# Designing a nanobody against Spx: reading an interface one substitution at a time

The target is the regulatory protein Spx from Bacillota, a transcription regulator that acts by binding RNA polymerase. The chain modelled here may be only part of the protein.

Target sequence: MNFLFVEYPKCSTCQKAKKWLDAHGVSYDSRSIVEQNPSAAELKEWVARSGLPLKRFFNTSGRKYQALGLKDRLPQMSEAEQLELLATDGMLVKRPLLVGSGLVLAGFREKEWEAALEG

The site brings together both ends of this chain. Met1 and Phe3 lie beside the C-terminal stretch from Glu112 to Gly119, which begins as helix and ends as loop. Next to them run Leu103 and Leu105, on a strand, and the loop residues Ser101 and Gly102. A helix carrying Glu45, Ala48, Arg49 and Ser50 forms another edge. The surface is therefore mixed: nonpolar side chains, a few charges, and exposed backbone.

The binder is a nanobody, a single antibody domain that binds mainly through three loops, CDR1, CDR2 and CDR3. Residues are numbered sequentially along each chain, not by an antibody scheme.

Starting nanobody: EVQLVESGGGLVQAGGSLRLSCAASGSPYYSINRRWYRQAPGKQRELVASIRFNGRIEYVDSVKGRFTISRDNAENTLYLQMNSLKPEDTAVYYCWDVIYRGGRQEYWGQGTQVTVSS

Predicted starting complex, target first:
């Protein structure tokens, strides 16, 4: 089974997640969250597949998130507007993402990834 | 809703073979981890064989070299080929599947009886 690993290569959390995937023998293709940022349609599908709230897909600790005041703005936006916003800039998107046919994980949380993949 | 249905069980003489099937229906996605369990009368359910997301296959020691787990992704079906069967392999065999979607959800089949006569 082959996964899509959506990452920012300079991010230490993405680097830790990649080492974790390699150590667990997970097969994946890498995709730059900046150079090949997710589209609104991709994000809509991934959010639905993940079973996670849309908020989990925002990089809430990121400079652009904070500069745009998104903590106060997001509650006033529809899901469609939020998805379109995420699609404007990959730096707004939570990383890493692990995308498979039966599984989408947002952000590296080792216990969560172990529970999802080790099962 | 995912539904798992086992088939292929039955009565067989010691030394014989059976092939179990587990068909998955009601879901548009593939399970990442798949397993066979068995439960003999009066005993706890035990893992028999597993096939993982990374292709790793594991067996309980008592069936190693005799049983083979495999899958057909196009048909969404899990198999257990059981060769050189022994009376101690007598049990109800269950397939098992897990889906992680905001949380862990396990699915079990209803089981298929395997009886190995001496």

Structures and binding outcomes alike are computed here; nobody has measured them. The model finds no reliable placement for the starting nanobody on the target. Each mutant below is built from the best design so far and compared with it.

## CDR1 and the target's two chain ends

The first mutant carries Tyr30Ala, in CDR1. Its binding to the target probably improves, and the substitution is carried forward. Tyr30 has no dependable contacts to compare, since the starting pose is unreliable. Ala30 only brushes the target's Ser101 and Gly102. So slight a contact does not explain the gain.

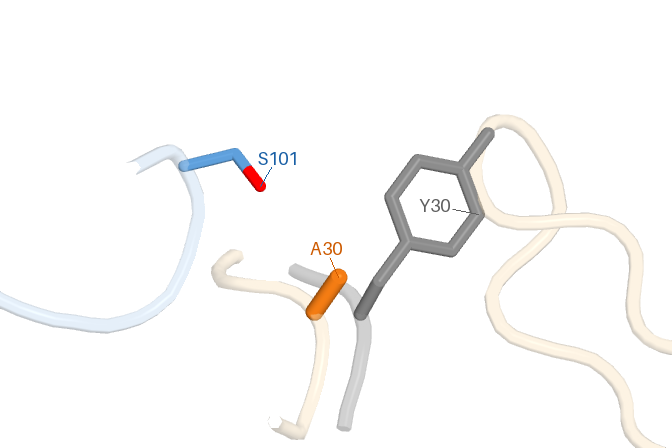
Tyr30Ala in close-up near the target's Ser101, with the old side chain in gray, the new one in orange and the target's residues in blue. Only one of the repeated predictions is pictured each time, with dashes for its possible hydrogen bonds; the description keeps to bonds found in a majority of the models.

Next comes Asn33Arg, also in CDR1. Relative to the best design so far, predicted binding deteriorates by a large margin, so Asn33 stays. Asn33 uses its side chain to hydrogen-bond to the backbone of the target's Leu117. With Arg33 the model no longer places the binder reliably. The Asn33 contact is lost, but the contacts give no firm reason for so large a drop.

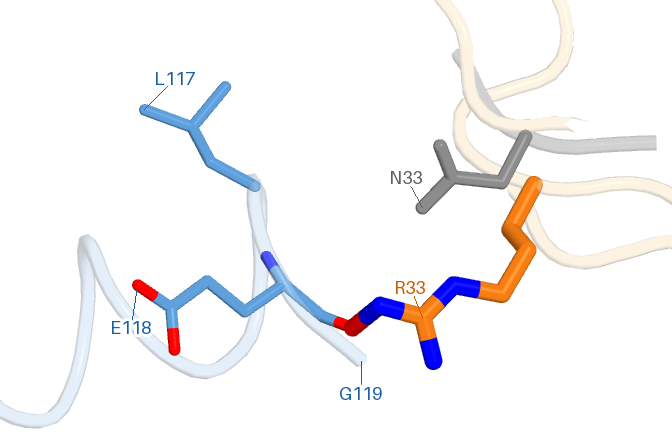
Asn33Arg in close-up, with the target's Leu117, Glu118 and Gly119.

The Ile32Leu/Val98Phe mutant pairs a CDR1 substitution with one in CDR3. Its predicted binding is stronger than that of the best design so far, and both changes are kept. Ile32 rests on the target's Met1 and Gly102, whereas Leu32 rests on Met1 and Leu103. Val98 has no steady contact; Phe98 reaches Ala116 and Gly119. The larger nonpolar side chain at 98 may help by covering more of the surface, though the two substitutions are not separated.

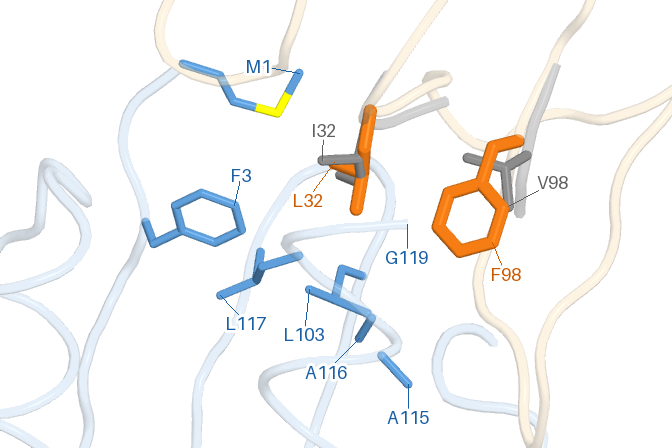
Ile32Leu and Val98Phe in close-up, among target residues including Met1, Leu103, Ala116 and Gly119.

## CDR3 and the Leu103–Ala116 surface

The Ala30Gly/Phe98Val/Tyr100Gly mutant changes one CDR1 residue and two in CDR3. Binding to the target probably deteriorates, and by a large margin, so none of the three is kept. Before the change, Ala30 sits against Ser101, Phe98 against Ala116 and Gly119, and Tyr100 against Leu103, Leu105, Glu112, Ala115 and Ala116. Afterwards no placement is reliable. Tyr100 has the most contacts to lose, but three joint substitutions cannot show which one matters.

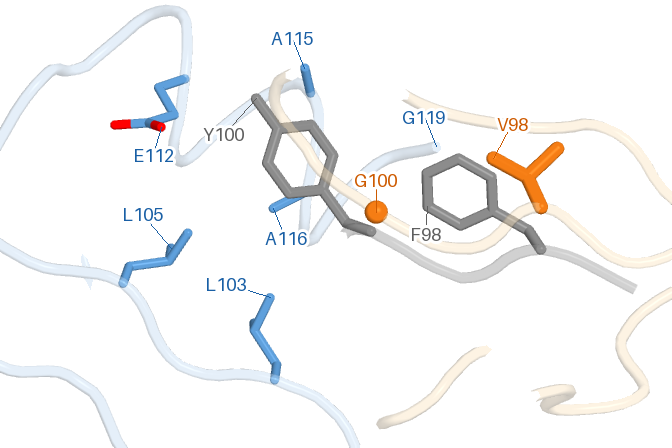
Tyr100Gly and Phe98Val laid onto the earlier design's pose, with target residues including Leu103, Leu105, Ala115 and Ala116.

Tyr100Leu is tested by itself. Compared with the best design so far, binding is again predicted to deteriorate greatly, and Tyr100 stays. Leucine is nonpolar, as are most of the target residues around Tyr100, yet the model loses its confident placement. Since this substitution stands alone, the inference is fairly direct: the aromatic ring of tyrosine probably matters here, and nonpolar character is not enough.

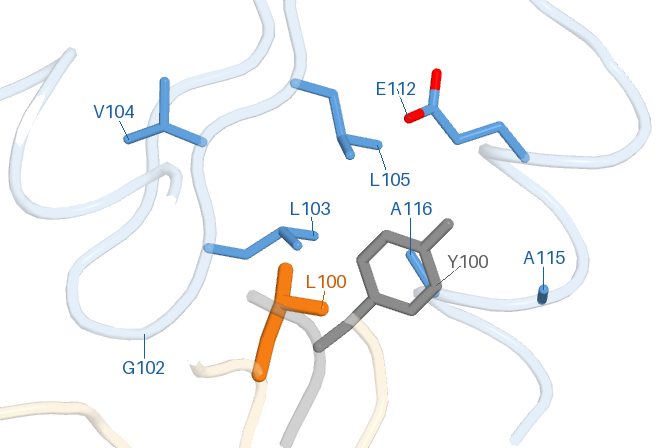
Tyr100Leu laid onto the earlier design's pose, with target residues including Leu103, Leu105, Glu112 and Ala116.

The Ala30Gly/Tyr100Gly mutant leaves Phe98 in place. Its predicted binding is far weaker than that of the best design so far, and neither substitution is kept. Contacts from Ala30 to Ser101, and from Tyr100 to the Leu103, Leu105 and Ala116 surface, can no longer be read with confidence. Glycine has no side chain with which to replace the tyrosine ring, a likely part of the loss, although Ala30Gly is not isolated.

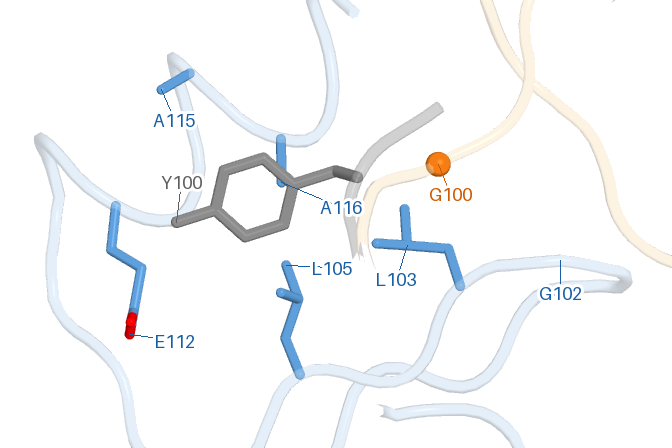
Tyr100Gly in close-up, with target residues including Leu103, Leu105, Glu112 and Ala116.

The Tyr29Leu/Arg52His/Phe98Gln mutant touches all three loops. Binding probably deteriorates by a large margin, and the best design so far is unchanged. Tyr29 hydrogen-bonds to the backbone of the target's Ala48 and rests on Arg49; Arg52 forms a salt bridge with Glu118; Phe98 covers Ala116 and Gly119. None of the replacements is reliably placed. Leucine's side chain cannot hydrogen-bond as tyrosine's does, which may contribute, but the three effects remain entangled.

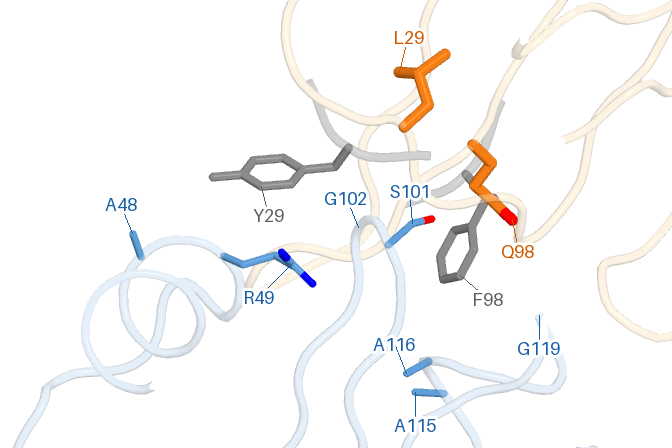
Tyr29Leu and Phe98Gln in close-up, with target residues including Ala48, Arg49, Ala116 and Gly119.

Trp96Tyr sits in CDR3, at the margin of the interface. Relative to the best design so far, predicted binding deteriorates, and Trp96 is retained. The tryptophan just grazes the target's Gly119, while Tyr96 makes no steady contact. Tyrosine is the smaller side chain, so lost reach is a possible cause, but the original contact is too slight to be a full explanation.

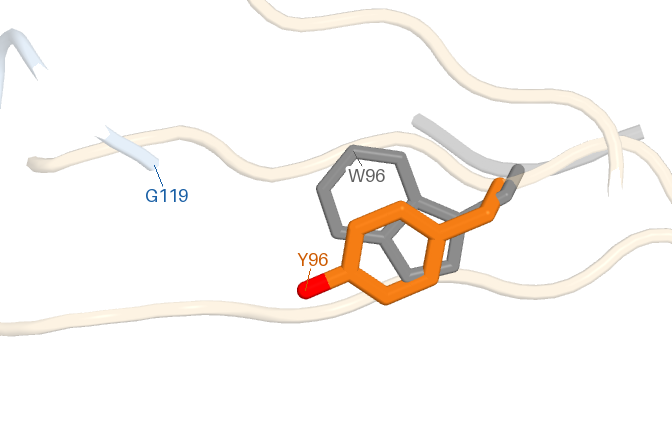
Trp96Tyr in close-up beside the target's Gly119.

## CDR2 and the Met1–Leu117 edge

Asn54Ser is a small polar exchange in CDR2. The mutant's predicted binding is weaker than that of the best design so far, so Asn54 stays. Asn54 lightly meets the target's His24 and Gly25; the shorter Ser54 meets only Gly25. The smaller side chain may account for the missing His24 contact, but such light contacts explain little of the outcome.

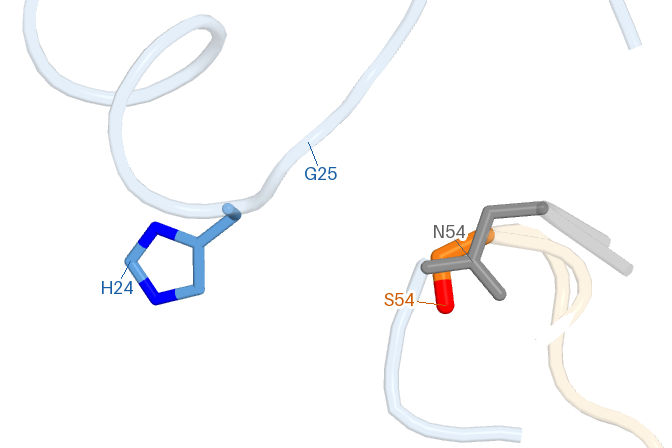
Asn54Ser in close-up, with the target's His24 and Gly25.

Phe53Gln is the next CDR2 substitution. Binding to the target probably deteriorates, and Phe53 is kept. Phe53 pairs backbone to backbone with the target's Met1 and rests on Val26 and Leu117. Gln53 keeps only the Leu117 contact, although Leu32 elsewhere gains one with Phe3. A polar, non-aromatic side chain is probably a poorer match for this largely nonpolar edge.

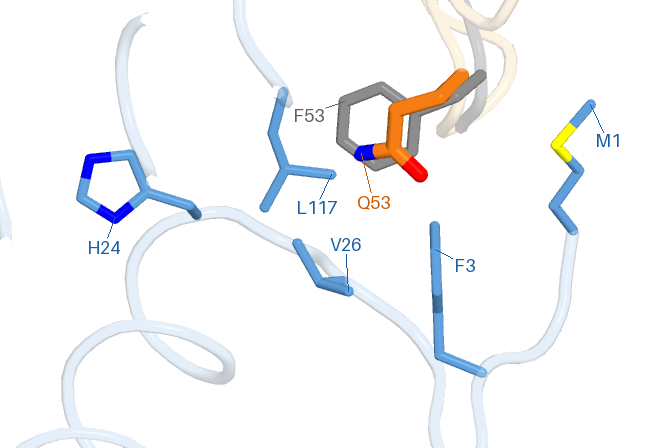
Phe53Gln in close-up, with target residues including Met1, Val26 and Leu117.

Phe53Tyr tries another aromatic residue at the same place. Relative to the best design so far, predicted binding is about the same, so the substitution is not carried forward. Tyr53 preserves the backbone pairing with Met1 and the contacts with Val26 and Leu117. It adds a side-chain hydrogen bond to the backbone of His24. The retained aromatic ring probably explains why little changes; the extra hydrogen bond brings no clear predicted benefit.

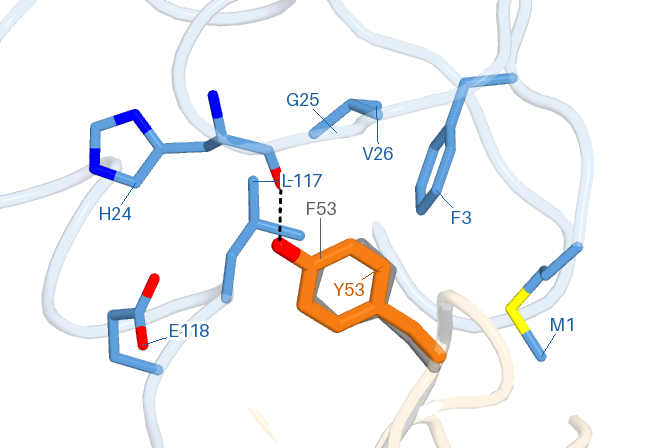
Phe53Tyr in close-up, with target residues including Met1, His24, Val26 and Leu117.

## CDR1 along the Arg49–Gly102 edge

Ala30Pro returns to CDR1. The mutant's predicted binding is stronger than that of the best design so far, and Pro30 is carried forward. Ala30 rests on the target's Ser101; Pro30 instead hydrogen-bonds to Ser101 through its own backbone. Nearby, Tyr29 gains a hydrogen bond to Arg49 and a contact with Ser101, and Leu32 reaches Phe3. Arg101 loses a hydrogen bond to the backbone of Arg49. The gains may outweigh that loss, but the contacts do not rank them.

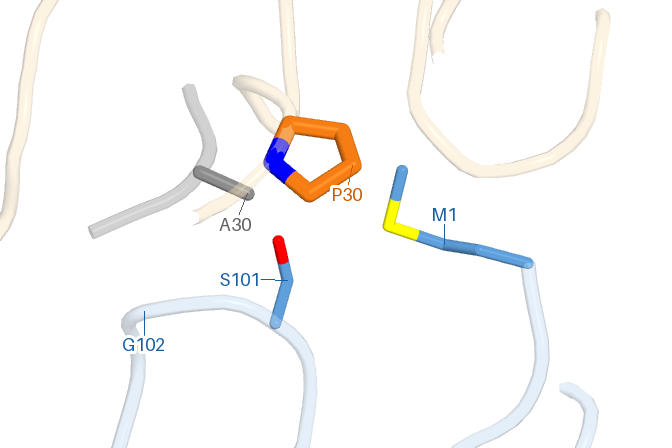
Ala30Pro in close-up, with the target's Met1, Ser101 and Gly102.

The Pro30Glu/Leu32Ile/Arg101Tyr mutant combines two CDR1 substitutions with one in CDR3. Binding probably deteriorates by a large margin, and all three are set aside. Glu30 still hydrogen-bonds to Ser101, now through its side chain, and touches Met1. Tyr101 still hydrogen-bonds to the backbone of Ala48 and rests on Arg49, Ser50 and Gly51. Ile32, however, keeps Leu103 while losing Met1 and Phe3, and Tyr29 loses its hydrogen bond to Arg49. Reduced nonpolar contact at 32 may contribute, but no single substitution can be blamed.

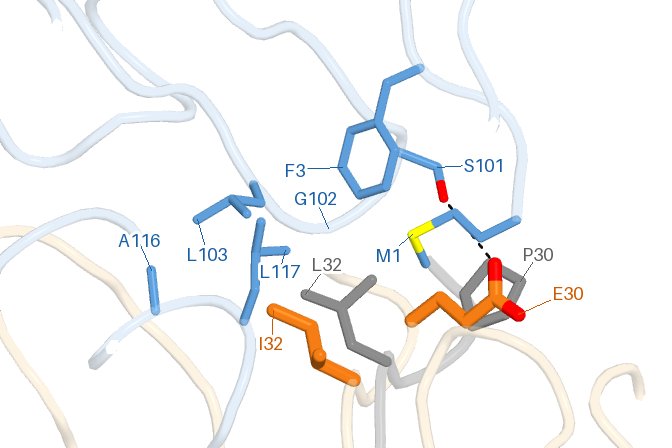
Leu32Ile and Pro30Glu in close-up, with target residues including Met1, Phe3, Ser101 and Leu103.

The Asn33Ala/Arg35Lys mutant changes two CDR1 residues facing the target's C-terminal end. Relative to the best design so far, binding is predicted to be much weaker, and neither change is kept. Asn33 hydrogen-bonds to the backbone of Leu117; Ala33, which merely grazes Gly119, has no side-chain group for that job. Lys35 gains a hydrogen bond to the backbone of Gly119, where Arg35 only skims Glu118 and Gly119. The lost bond at 33 is a plausible cause, not an isolated one.

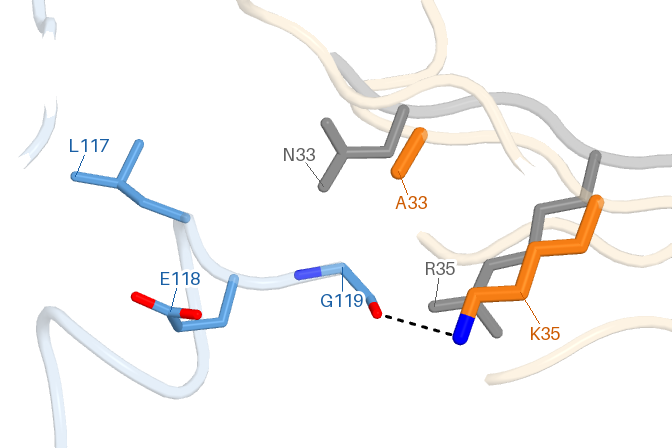
Asn33Ala and Arg35Lys in close-up, with the target's Leu117, Glu118 and Gly119.

Asn33Arg is now tried again, alone, with Pro30 in the background. The mutant's predicted binding is far weaker than that of the best design so far, so Asn33 remains. This time the arginine is placed: it hydrogen-bonds to the backbone of Glu118 and rests on Glu118 and Gly119. Phe53 also gains a contact with Glu118, while Tyr29 loses its hydrogen bond to Arg49 and Asn33's bond to Leu117 disappears. The exchange of contacts does not explain the size of the drop.

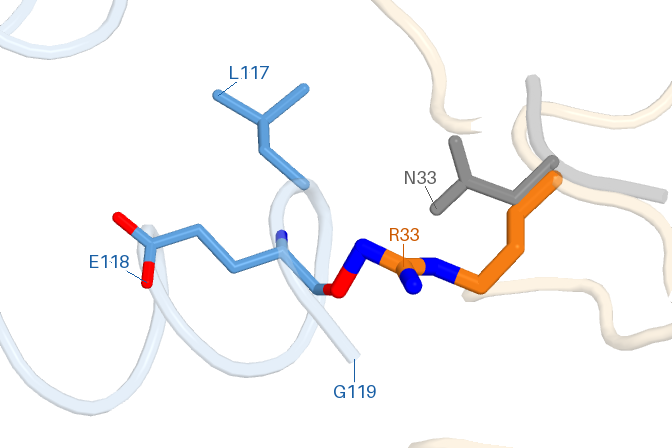
Asn33Arg in close-up, in the design carrying Pro30, with the target's Leu117, Glu118 and Gly119.

The Ser31Thr/Arg35Lys/Tyr100Arg mutant spans CDR1 and CDR3. Binding to the target probably deteriorates by a large margin, and the best design so far stands. Ser31 makes only light contact with Met1, and Arg35 with Glu118 and Gly119. Tyr100 spreads over Leu103, Leu105, Glu112, Ala115 and Ala116. None of the replacements is reliably placed. Swapping an aromatic ring for a charged chain on this mostly nonpolar surface is a likely contributor, though the other two changes come with it.

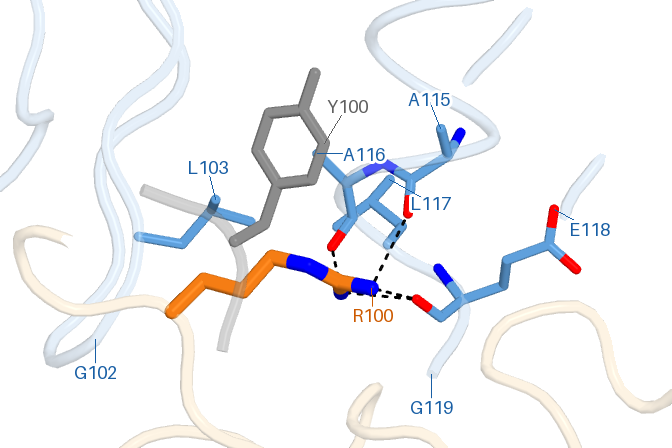
Tyr100Arg in close-up, with target residues including Leu103, Ala115, Ala116 and Glu118.

Tyr29Asp stands alone in CDR1. Relative to the best design so far, predicted binding deteriorates greatly, and Tyr29 is retained. Tyr29 hydrogen-bonds to the target's Glu45 and Arg49 and rests on Arg49, Ser101 and Gly102. Asp29 keeps only Ser101 and Gly102. Pro30 also loses its hydrogen bond to Ser101, and Arg101 its contact with Gly51, while Phe53 gains Glu118. The small acidic side chain probably cannot replace the broad aromatic one.

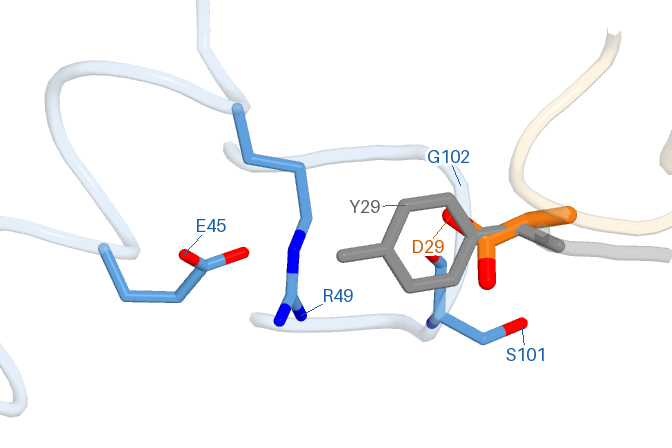
Tyr29Asp in close-up, with the target's Glu45, Arg49, Ser101 and Gly102.

## All three loops around the C-terminal end

The Asn33Arg/Phe53Tyr/Ile99Tyr mutant changes one residue in each loop. Its predicted binding is stronger than that of the best design so far, and all three substitutions are carried forward. Arg33 now hydrogen-bonds to the backbone of Ala115, Ala116 and Glu118, and rests on Gly119. Tyr53 keeps its pairing with Met1 and its contacts with Met1 and Leu117, exchanging Val26 for Phe3. Position 99 has no steady contact before or after. Pro30 gains Ser101 and Gly102, and Leu32 gains Ala116, while Tyr29 loses its hydrogen bond to Arg49 and its contacts with Ser101 and Gly102. Arg33's wider hydrogen bonding may help, but why it succeeds only in this company remains open.

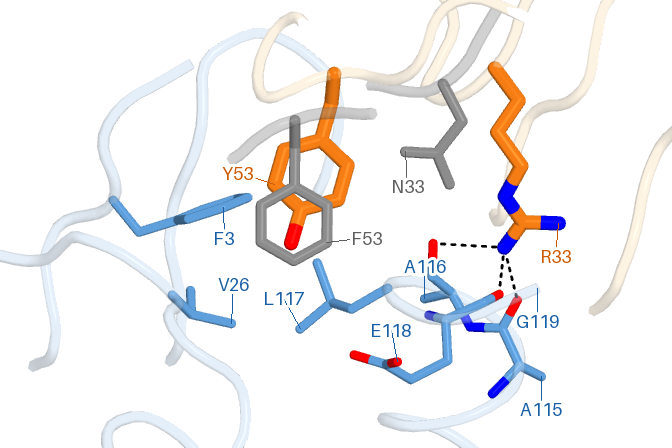
Phe53Tyr and Asn33Arg in close-up, with target residues including Phe3, Ala115, Ala116 and Glu118.

The Tyr29Glu/Pro30Phe/Tyr53Trp mutant alters CDR1 and CDR2. Binding probably deteriorates by a large margin, and none of the substitutions is kept. Glu29 still touches Arg49 and adds Gly102. Phe30 only skims Ser101 and Gly102, where Pro30 rests on both. Trp53 gains Val26 and a hydrogen bond to the backbone of Leu117 but gives up the backbone pairing with Met1. Leu32 also loses Met1, and Arg35 its hydrogen bond to the backbone of Gly119. These losses fit the outcome without singling out a cause.

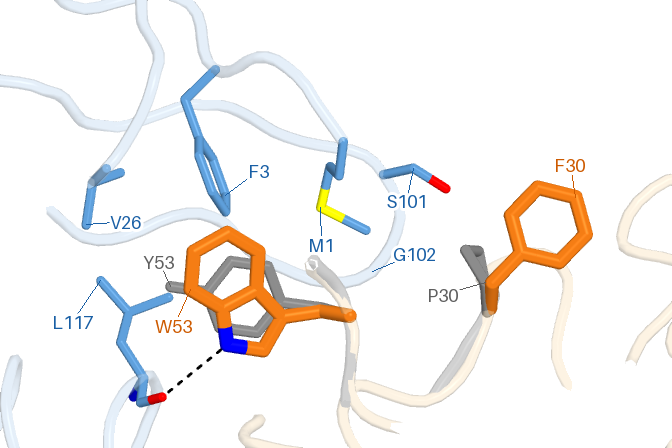
Tyr53Trp and Pro30Phe in close-up, with target residues including Met1, Val26, Ser101 and Leu117.

## The assembled interface

The best design overall is the Asn33Arg/Phe53Tyr/Ile99Tyr mutant, built on Pro30, Leu32 and Phe98. Its binding is predicted to be far stronger than that of the starting nanobody, and its modelled pose is confident.

Final nanobody: EVQLVESGGGLVQAGGSLRLSCAASGSPYPSLRRRWYRQAPGKQRELVASIRYNGRIEYVDSVKGRFTISRDNAENTLYLQMNSLKPEDTAVYYCWDFYYRGGRQEYWGQGTQVTVSS

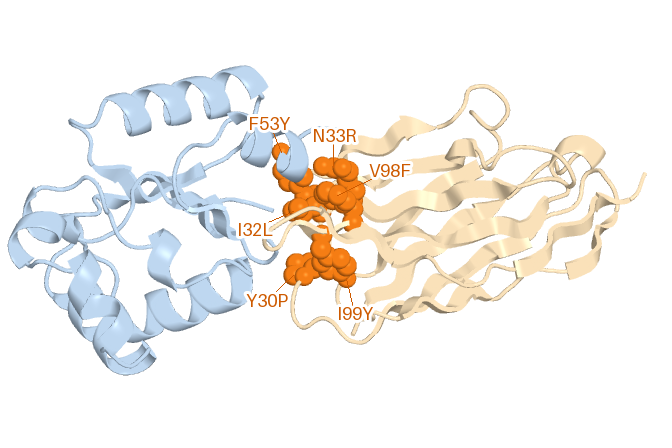
The whole final complex, with the target in pale blue, the binder in pale orange and the side chains that differ from the start as orange spheres.

## What this target wants from a binder

The predictions favor a large aromatic anchor over Leu103, Leu105, Ala115 and Ala116. Tyr100 fills that role: leucine fails there on its own, and glycine and arginine fail in company. Tyr29, beside Arg49, also looks worth keeping. Aspartate alone is costly, and leucine and glutamate appear only in mutants that lose ground. Its hydrogen bond to Arg49 seems dispensable, since the final design lacks it.

Around Met1, Phe3 and Leu117, position 53 suits phenylalanine or tyrosine. Glutamine is less favored, and tryptophan is doubtful because it was tried only with other changes. Leucine at 32 and phenylalanine at 98 offer suitable nonpolar contact, though neither was tested alone. At 30, near Ser101 and Gly102, compact proline is favored over alanine; glycine, glutamate and phenylalanine appear only in weaker combinations.

The exposed backbone from Ala115 to Gly119 calls for side chains that can hydrogen-bond. Arg33 does this in the final design, yet it is predicted to be harmful when introduced alone, so its value depends on context. Arg35 and Arg52 also hydrogen-bond to this stretch, and Arg101 does the same to the backbone of Ala48 and Arg49; their replacements fared badly, but always alongside other changes. Trp96 and Asn54 are best left alone, despite their slight contacts. The role of Tyr99 is unresolved. Above all, the predictions advise against giving up the aromatic rings at 29 and 100, and against judging a substitution by its contact list alone.